The starting design is an antibody Fv set against a largely helical face of its target, a DUF1492 domain-containing protein.

Target sequence: MKKAVFLHMEAILRDYPKIDEYIKNRQNSAYYSIEDDRFIASLRWQKKCVTEVLLKTDFATKRVIDALYFQRNPNLTLEGVADHLHISRTNLYYKRNHFLETLRKELGW

Starting design: VH: QVQLQESGGGLVNLGGSMTLSCVASGFTSDDTHISWVRQTPEKTLELVAAIIEKWNAIYYPDTLKGRVTISRDNAKKTLYLQMSSLNFEDTALYYCARTPDGTDYLVYWGQGTTVTVSS VL: DIELTQSPPSLPVSLGDQVSISCRSSQSLLNGYGDTRLHWYLQKPGQSPKLVIYKVSNRASGVPDRFSGSGSGTDFTLKISRVAAEDLGLYFCSQNDGARITFGSGTKLEIK

The predicted pose of the binder on its target:
């Protein structure tokens, strides 16, 4: 996976807990336009794809994604997250990378 | 003690709607999943809906999409299944089932609630 | 969706028989971590399904050692070495891709 694509998948995951809020904010804008329709459609697609990947992901990997992206603690290193979850750094990277690759395929990237 | 109790079944008219309830207790985690699974008169088991409560991540099989809605009331520890446009193929025994903490396979099942669709 | 094909649909037995039930999936059940999520359930008359075997070969709590599971990829088997009366009922294989669950069509284990 190219670095730019990897970083984009990570950004989508960071937005996931807030996607409904982002959609509502755009729908309530006084300057609603066709570009807002396209933006909302993109957010709905992202939400759908992340949800589909979560639904088919094992428990241990879901814990990794939650800790890294959904409940992100900026004071924890990747090593700190791995230690908190009682897994090796190598296993954490493997689970993360597998999830991101699955998400890339689900999105069609 | 882990417990699941379904209710809300009964006789419903063709094309009608219903709501089933599942009261769940004795679970410590919300990042496993709860499922509605039905058993037809031919004894076939089918997933109807699943939810991972923590992220409100909901799955419906394609054959049921648009007619089924899963929702929850956290204060009552109750999961709801709403079904509309009922047809004869929806006649079944409906189970609420849940995975244990730290797993992804169903272990806990209620006793089921029967739905019968008639004309 | 992943389809699970069970055979036979009905299995008449005498108590004490050794029996095998087959489950075939439409695609490999091996996940990206080398894990295979194929499970076996027993439903006795008037009861909800009970887990017998999880992840191909692991017996659930309280399940006697006369039950064993095996298989890989797309072909799986449940064996019962000495069928007891409490083993009679409807057996299902099941797979899960996370929360996305499918079931086999069932095998009824019954007395001849």
């Amino acid at each position: 996976m190219k670095k730019a694509v990897f970083l984009h998948m990570e950004a989508i995951l960071r937005d996931y807990p807030k996607i409904d809020e982002y959609i509502k904010n755009r729908q309530n804008s006084a300057y609603y336009s066709i570009e807002d329709d396209r933006f909302i459609a993109s957010l709905r697609w992202q939400k759908k794809c992340v949800t589909e990947v979560l639904l088919k992901t094992d428990f241990a990997t879901k814990r990794v994604i939650d800790a890294l992206y959904f409940q992100r603690n900026p004071n924890l290193t990747l090593e700190g997250v791995a230690d908190h979850l009682h897994i090796s750094r190598t296993n954490l990277y493997y689970k993360r990378n597998h999830f991101l690759e699955t998400l890339r395929k689900e999105l069609g990237w | 003690q882990v417990q699941l109790q379904e209710s809300g079944g009964g006789l419903v008219n063709l094309g009608g709607s219903m709501t089933l309830s599942c009261v769940a207790s004795g679970f410590t985690s919300d990042d496993t999943h709860i499922s509605w699974v039905r058993q037809t008169p031919e004894k076939t088991l089918e997933l109807v809906a699943a939810i991972i409560e923590k992220w409100n991540a909901i799955y419906y099989p394609d054959t049921l999409k648009g007619r089924v809605t899963i929702s929850r009331d956290n204060a009552k520890k109750t999961l709801y299944l709403q079904m509309s446009s009922l047809n004869f193929e929806d006649t079944a025994l409906y189970y609420c089932a849940r995975t244990p903490d730290g797993t992804d396979y169903l272990v806990y099942w209620g006793q089921g609630t029967t739905v019968t669709v008639s004309s | 969706d992943i389809e699970l094909t069970q055979s036979p649909p009905s299995l008449p037995v005498s108590l004490g028989d050794q029996v095998s039930i087959s489950c075939r999936s439409s695609q490999s059940l091996l996940n990206g971590y080398g894990d295979t999520r194929l499970h076996w359930y027993l439903q006795k008359p008037g009861q909800s399904p009970k887990l017998v075997i999880y992840k191909v070969s692991n017996r659930a709590s309280g399940v006697p050692d006369r039950f064993s599971g095996s298989g890989s990829g797309t072909d799986f088997t449940l064996k019962i070495s000495r069928v007891a009366a409490e083993d009679l009922g409807l057996y299902f294989c099941s797979q899960n891709d996370g929360a996305r669950i499918t079931f086999g069509s069932g095998t009824k284990l019954e007395i001849k």

Residues are numbered sequentially along each chain. The structures and effects described come from prediction and may not reflect real binding.

In heavy-chain CDR-H2, Ile52, Ala57 and Tyr59 gather around target Leu55, while Lys54 and Trp55 engage target Asp66. In CDR-H3, heavy-chain Asp104 lies against target Asp58 and Phe59 and forms a salt bridge with target Lys62. Light-chain Tyr33 reaches target Lys95 and His98, and light-chain Ala99 makes a backbone hydrogen bond with target Leu55. This design is our baseline until a variant betters it.

## Step 1: Two tryptophans

Problem: Does heavy-chain Asp31Trp with Gly102Trp retain, exceed or fall short of the baseline's predicted binding?

Solution: It roughly retains it, and the baseline stays. Both positions originally meet target Phe59, the glycine only faintly. Heavy-chain Trp31 now packs against target Leu54, Asp66 and Phe70, and Trp102 against target Phe59, Lys62 and Arg63. But the pose shifts, pulling heavy-chain Trp55 off target Lys62 and Asp66, so the new contacts seem merely to replace old ones.

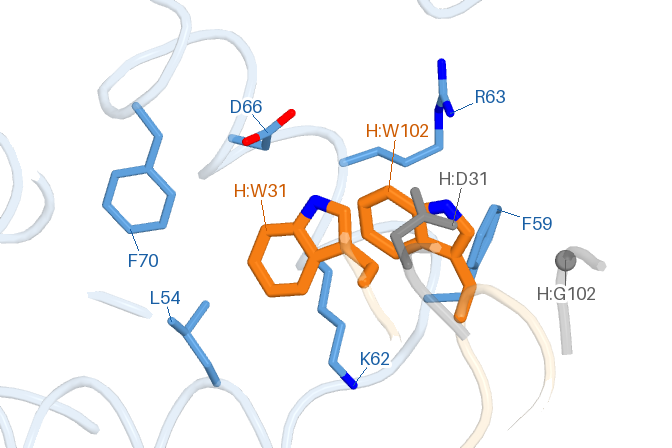
Heavy-chain Asp31Trp and Gly102Trp near target Leu54, Phe59, Lys62 and Phe70, with old side chains gray, new ones orange and target residues blue. Throughout, dashed lines are the polar contacts of just the one model drawn; the discussion ignores those that don't recur across predictions.

## Step 2: Enlarging small residues

Problem: Would we regret ordering heavy-chain Ala57Trp with Gly102Ile?

Solution: Probably; predicted binding is far worse, and no reliable pose emerges. Heavy-chain Ala57 already touches target Leu55, so an indole may not fit, though the isoleucine beside target Phe59 could also be responsible.

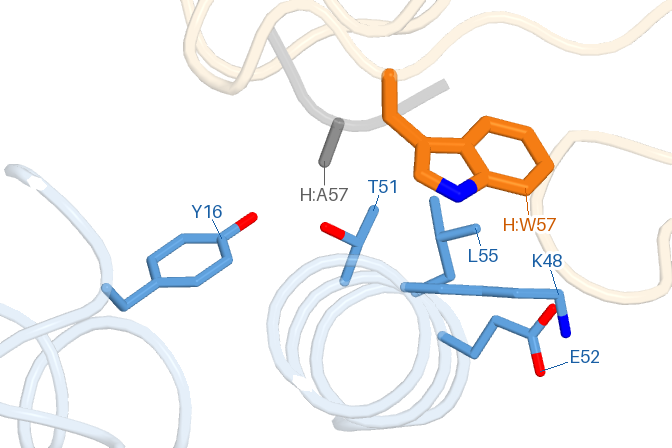
Heavy-chain Ala57Trp near target Thr51, Glu52 and Leu55.

## Step 3: An acid and an indole

Problem: Should we expect heavy-chain Trp55Glu with Thr103Trp to keep, gain or lose binding?

Solution: It is likely to lose a great deal, and its placement is uncertain. Heavy-chain Trp55 packs against target Lys62, Asp66 and Phe70. Glutamate removes that ring and could repel target Asp66. The added bulk at heavy-chain 103, which only grazed target Phe59, is another suspect.

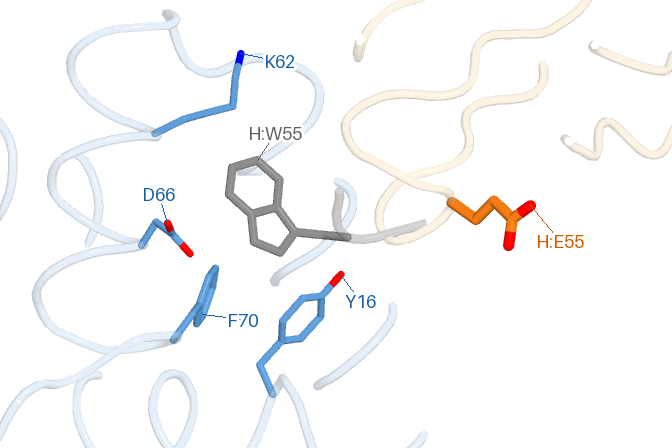
Heavy-chain Trp55Glu, overlaid on the baseline pose, near target Lys62, Asp66 and Phe70.

## Step 4: Two phenylalanines

Problem: Should heavy-chain Tyr59Phe with Gly102Phe bind worse than the baseline?

Solution: No, the prediction is about the same, and the baseline stands. Heavy-chain 59 still packs against target Leu55 without its hydroxyl, and heavy-chain Phe102 adds packing with target Phe59 and Lys62. Losses elsewhere may cancel this, including the salt bridge from light-chain Arg37 to target Asp58.

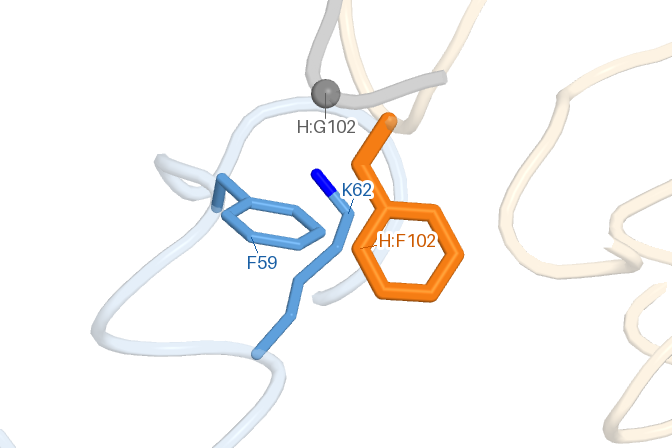
Heavy-chain Gly102Phe near target Phe59 and Lys62, with the old binder overlaid on the new pose.

## Step 5: Exchanging aromatics

Problem: Is heavy-chain Trp55Tyr worth making?

Solution: Probably, yes. A gain in binding is predicted, and this becomes the baseline. Tyrosine keeps the hydrogen bond to target Asp66 and the packing on Phe70, while trading packing on target Lys62 and Asp66 for Leu54. With only one mutation, the credit is clear. A smaller ring with a polar tip plausibly suits this mixed hydrophobic and charged patch.

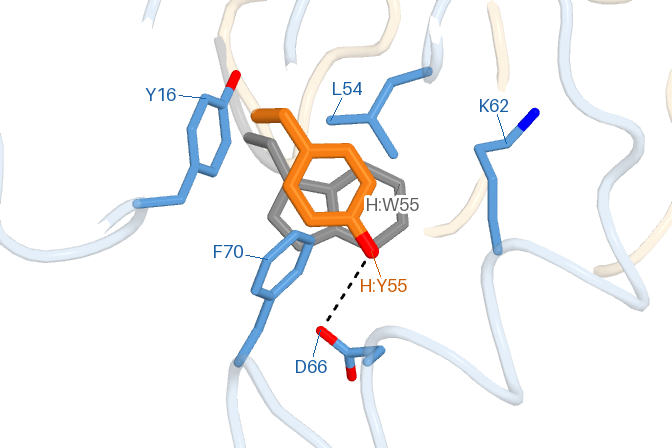
Heavy-chain Trp55Tyr near target Leu54, Lys62, Asp66 and Phe70.

## Step 6: Longer and shorter

Problem: Does heavy-chain Asp31Glu with Ile52Gly match, beat or trail the baseline?

Solution: It trails far behind in predicted binding, with no dependable pose. The first mutation only lengthens an acid beside target Phe59. The second removes a side chain that packs against target Leu55, making it the likelier cause.

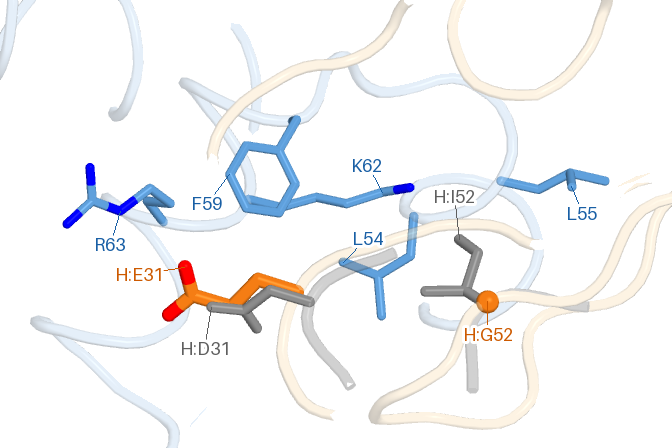
Heavy-chain Asp31Glu and Ile52Gly near target Leu55, Phe59 and Lys62.

## Step 7: Rearranging rings

Problem: Would we regret heavy-chain Tyr55Val and Thr99Trp with light-chain Tyr33Leu?

Solution: Probably; computed binding drops steeply, and the complex cannot be placed with confidence. Two rings disappear: heavy-chain Tyr55 from target Leu54 and Phe70, and light-chain Tyr33 from target Thr57, Asp58, Thr61 and His98. Aliphatic replacements may cover too little surface, but bulk at heavy-chain 99, previously without steady contact, could also disturb CDR-H3.

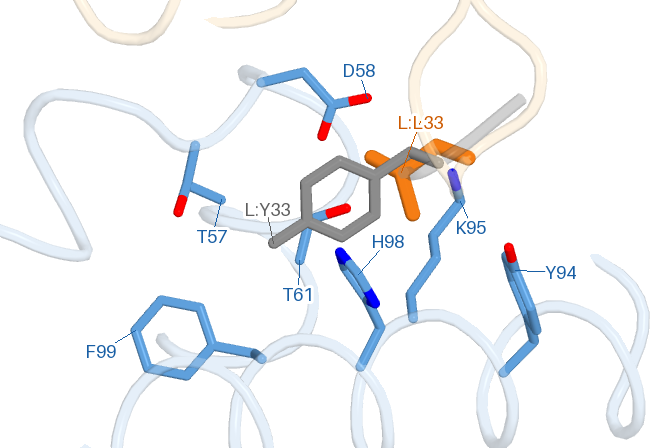
Light-chain Tyr33Leu, overlaid on the baseline pose, near target Asp58, Thr61 and His98.

## Step 8: Acid to amide

Problem: Is heavy-chain Thr32Ala with Asp104Asn expected to keep, gain or lose binding?

Solution: It is likely to lose binding. Heavy-chain 32 has no steady contact either way. At heavy-chain 104, the salt bridge to target Lys62 becomes a neutral hydrogen bond, and the bond to the target backbone moves from Phe59 to Thr57. This suggests that the acid fits better.

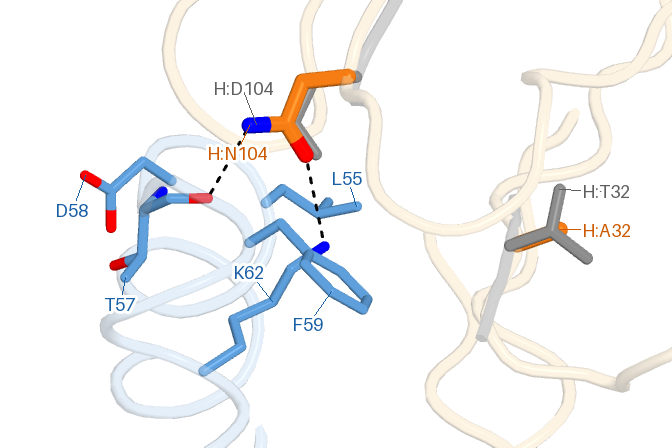
Heavy-chain Asp104Asn and Thr32Ala near target Thr57, Phe59 and Lys62, with the old binder overlaid on the new pose.

## Step 9: Polar groups in the third loops

Problem: Should heavy-chain Gly102Ser with light-chain Ala99Glu bind worse than the baseline?

Solution: Yes, far worse by prediction, and without a trustworthy pose. Heavy-chain 102, near target Phe59, has accepted larger residues in other combinations. Suspicion therefore falls on light-chain Glu99, which puts a charge where the backbone bonds to hydrophobic target Leu55.

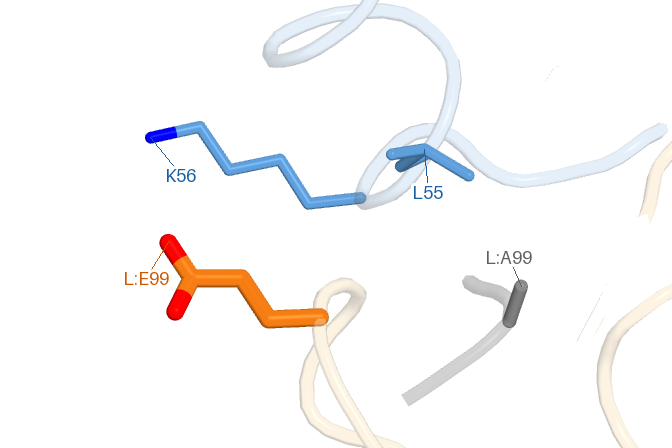
Light-chain Ala99Glu, overlaid on the baseline pose, near target Leu55 and Lys56.

## Step 10: Histidine and valine

Problem: Is heavy-chain Thr103His with light-chain Ala99Val worth making?

Solution: Probably, yes. Binding is predicted to rise, and both mutations enter the baseline. Light-chain Val99 keeps the backbone hydrogen bond to target Leu55 and adds packing against it. Heavy-chain His103, like the threonine, only brushes target Phe59. The valine offers the clearer explanation, though it is not tested alone.

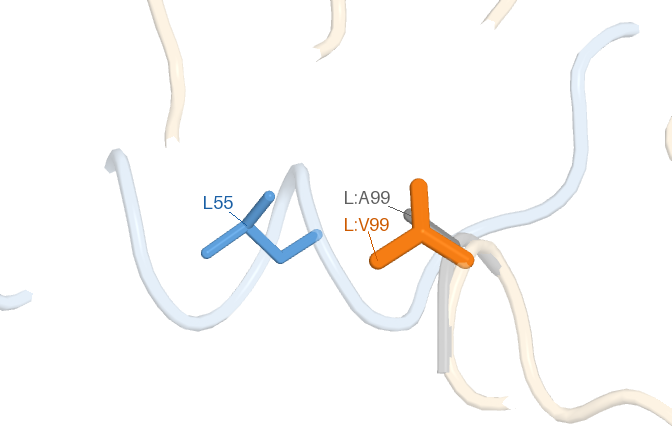
Light-chain Ala99Val beside target Leu55.

## Step 11: Two ring sizes

Problem: Does heavy-chain Tyr55Trp with light-chain Tyr33His retain, exceed or fall short of the baseline's predicted binding?

Solution: It falls short. Heavy-chain Trp55 adds target Tyr16 and Asp66 to the tyrosine's packing partners, yet step 5 already favored tyrosine: more contacts need not mean a better fit. Light-chain His33 only skims the patch around target Asp58, Thr61 and Lys95 where tyrosine packed. Both mutations may contribute.

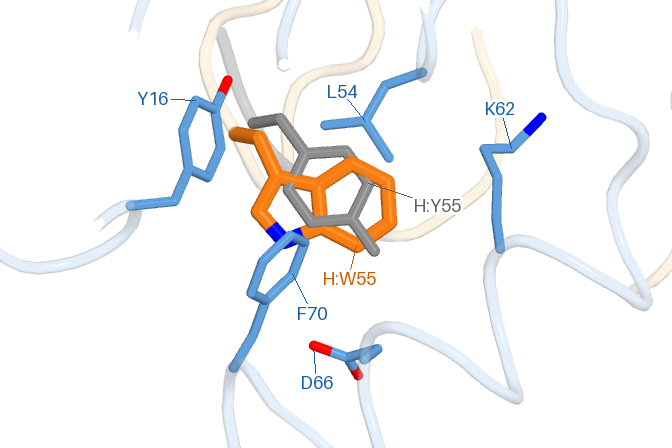
Heavy-chain Tyr55Trp near target Tyr16, Leu54, Asp66 and Phe70.

## Step 12: Removing two hydroxyls

Problem: Would we regret heavy-chain Tyr55Leu and His103Thr with light-chain Tyr33Phe?

Solution: Probably; modelled binding is far worse. Heavy-chain Leu55 keeps target Leu54 and Phe70 but loses Lys62, and cannot offer a side-chain hydrogen bond. Heavy-chain 103 remains marginal, and light-chain Phe33 still packs, exchanging target Lys95 for Thr57. Losing the heavy-chain ring is a plausible cause, although these modest contact changes hardly explain so large a fall.

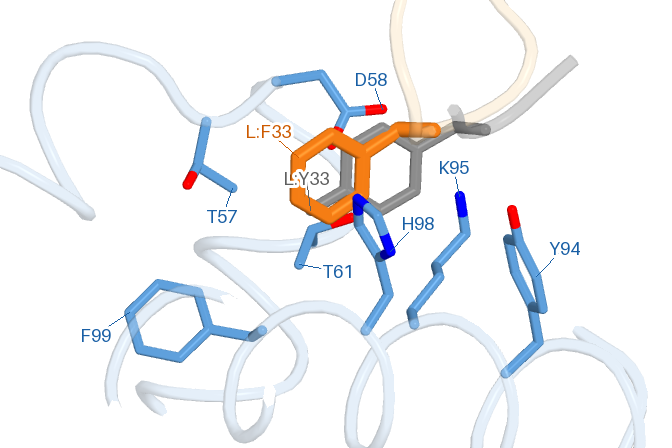
Light-chain Tyr33Phe near target Thr57, Asp58, Thr61 and His98.

## Step 13: Three light-chain positions

Problem: Should light-chain Tyr33Phe, Asp97Glu and Arg100Leu together keep, gain or lose binding?

Solution: They are likely to gain it, and all three join the baseline. Light-chain Phe33 leaves target Asp58 and Thr61 to pack against Tyr94, Lys95 and His98. The longer light-chain Glu97 rests on target Lys56, which aspartate hardly reached. Light-chain Leu100 gives up a salt bridge to target Glu52 for packing on Leu55 and Lys56. Credit cannot be divided, but phenylalanine alone seems unlikely to explain step 12.

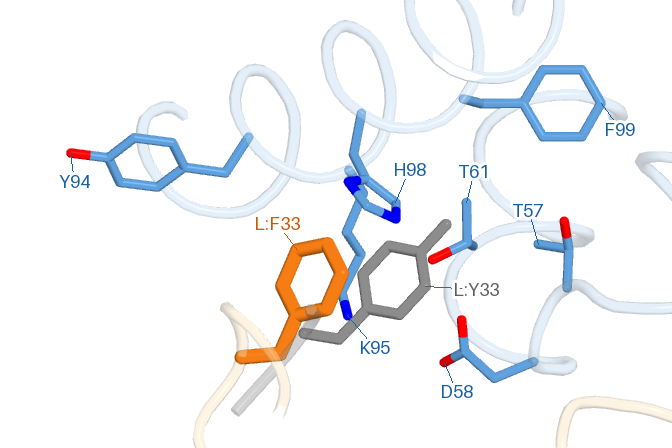
Light-chain Tyr33Phe near target Tyr94, Lys95 and His98.

## Step 14: Beyond direct contact

Problem: Should light-chain Asn31Asp with Ile101Thr bind worse than the baseline?

Solution: No, it is predicted to bind better, and both are carried forward. Neither position steadily touches the target before or after, and light-chain Arg37 stops packing against target Asp58. The contacts do not explain this gain; an effect on loop shape is one possibility.

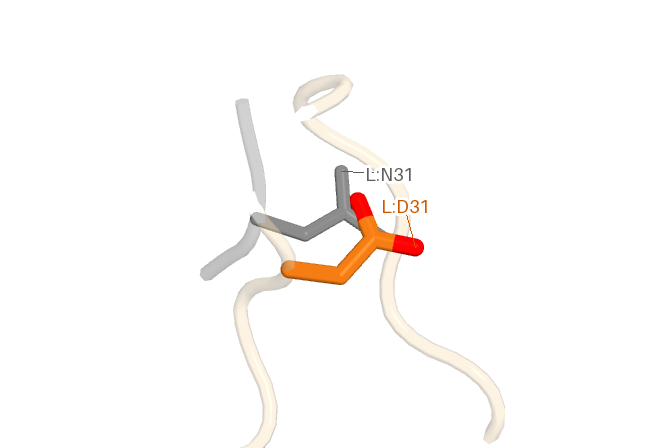
Light-chain Asn31Asp, with no target residue close enough to draw.

## Step 15: Charges to rings

Problem: Are heavy-chain Asp31Phe, Lys54Trp and Ile58Leu worth making together?

Solution: Probably not; binding is predicted to fall. Heavy-chain Phe31 packs against target Phe59, Arg63 and Asp66 but forfeits the aspartate's salt bridge to Arg63. Heavy-chain Trp54 reaches target Gln71 but reduces the salt bridge with Asp66 to a hydrogen bond. Heavy-chain 58 stays peripheral. The added packing apparently does not repay the lost charge pairs.

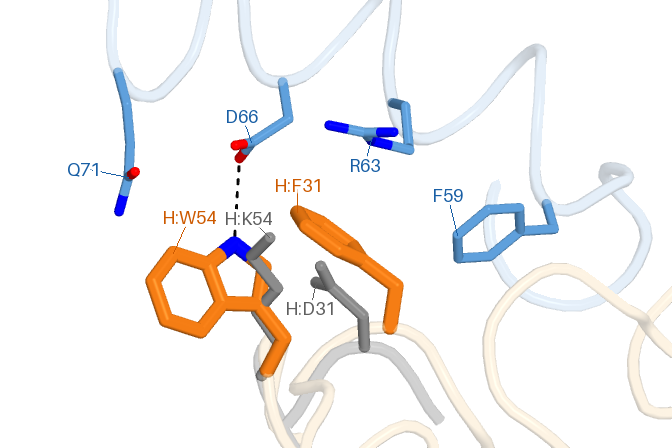
Heavy-chain Asp31Phe and Lys54Trp near target Phe59, Arg63, Asp66 and Gln71.

## Step 16: Three loop positions

Problem: Does heavy-chain Thr32Gly with light-chain Asp35Asn and Val56Ala match, beat or trail the baseline?

Solution: It roughly matches it in predicted binding, and the baseline is unchanged. Heavy-chain 32 loses only a glancing contact with target Phe59, and neither light-chain position steadily engages the target, so little seems to be at stake.

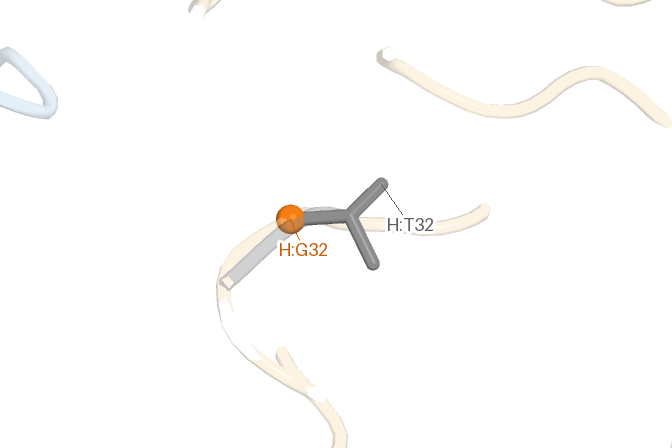
Heavy-chain Thr32Gly, with no target residue close enough to draw.

## Step 17: Serine, proline and alanine

Problem: Would we regret heavy-chain Lys54Ser, Ile58Pro and Gly102Ala?

Solution: Probably; predicted binding worsens. Heavy-chain Ala102 gains packing on target Phe59, but Ser54 loses the salt bridge to target Asp66. Proline may also distort CDR-H2, since heavy-chain Ile52 leaves target Lys62 and heavy-chain Ala57 leaves target Leu55. As in step 15, the decline accompanies removal of the lysine.

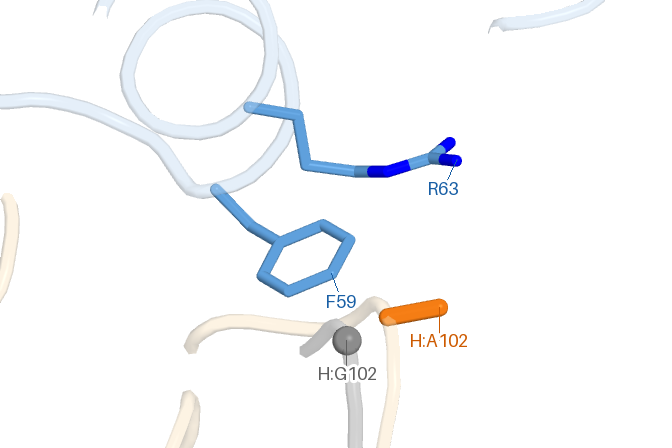
Heavy-chain Gly102Ala near target Phe59 and Arg63.

## Step 18: A hydroxyl and two bases

Problem: Should light-chain Phe33Tyr, Gly98Lys and Val99Arg together keep, gain or lose binding?

Solution: A large loss is likely, and no convincing pose is found. Earlier baselines accommodate tyrosine at light-chain 33, so attention turns to the two long cations. They may crowd target Leu55, where the valine packed, and repel target Lys56.

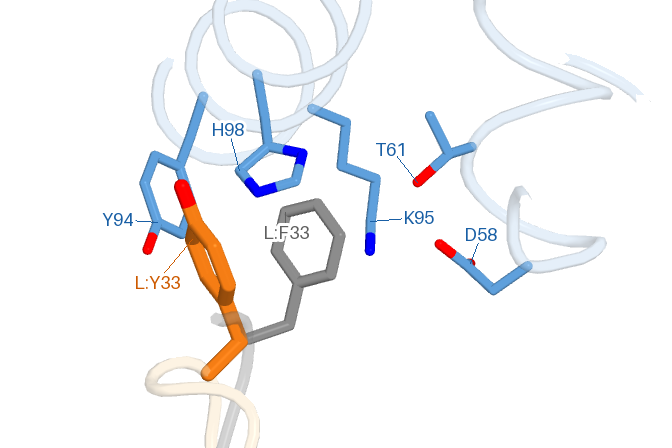
Light-chain Phe33Tyr, overlaid on the baseline pose, near target Tyr94, Lys95 and His98.

## The resulting design

The best design comes from step 14. It carries heavy-chain Trp55Tyr and Thr103His with light-chain Asn31Asp, Tyr33Phe, Asp97Glu, Ala99Val, Arg100Leu and Ile101Thr. Its predicted binding is far better than the start's, and its interface is modelled with confidence.

Final design: VH: QVQLQESGGGLVNLGGSMTLSCVASGFTSDDTHISWVRQTPEKTLELVAAIIEKYNAIYYPDTLKGRVTISRDNAKKTLYLQMSSLNFEDTALYYCARTPDGHDYLVYWGQGTTVTVSS VL: DIELTQSPPSLPVSLGDQVSISCRSSQSLLDGFGDTRLHWYLQKPGQSPKLVIYKVSNRASGVPDRFSGSGSGTDFTLKISRVAAEDLGLYFCSQNEGVLTTFGSGTKLEIK

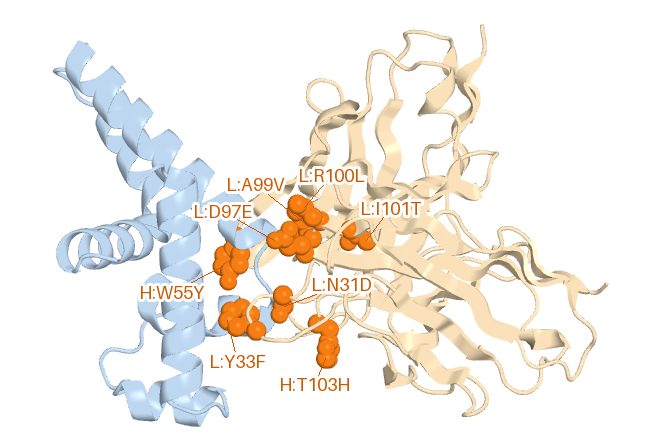
The final complex, with the target pale blue, the binder pale orange and side chains that differ from the start as orange spheres.

## What the target wants

The predictions favor hydrophobic cover for target Leu55, supplied by heavy-chain Ile52, Ala57 and Tyr59 and light-chain Val99 and Leu100, with the backbone hydrogen bond from light-chain 99 preserved. They also favor two aromatic anchors: heavy-chain Tyr55 among target Leu54, Lys62, Asp66 and Phe70, and light-chain Phe33 against target Tyr94, Lys95 and His98. Only the heavy-chain tyrosine's benefit is shown in isolation.

Around these, the favored design pairs heavy-chain Lys54 with target Asp66, heavy-chain Asp31 and Asp101 with target Arg63, and light-chain Glu97 with target Lys56. Heavy-chain Asp104 bonds to the backbone of target Phe59.

The predictions, mostly from combined mutations, argue against a nonaromatic residue at heavy-chain 55, a charge at light-chain 99, stripping heavy-chain Ile52 or Lys54, neutralizing heavy-chain Asp104, and crowding heavy-chain 57. Extra bulk at heavy-chain 102 brings new contacts but no predicted gain in the combinations tried.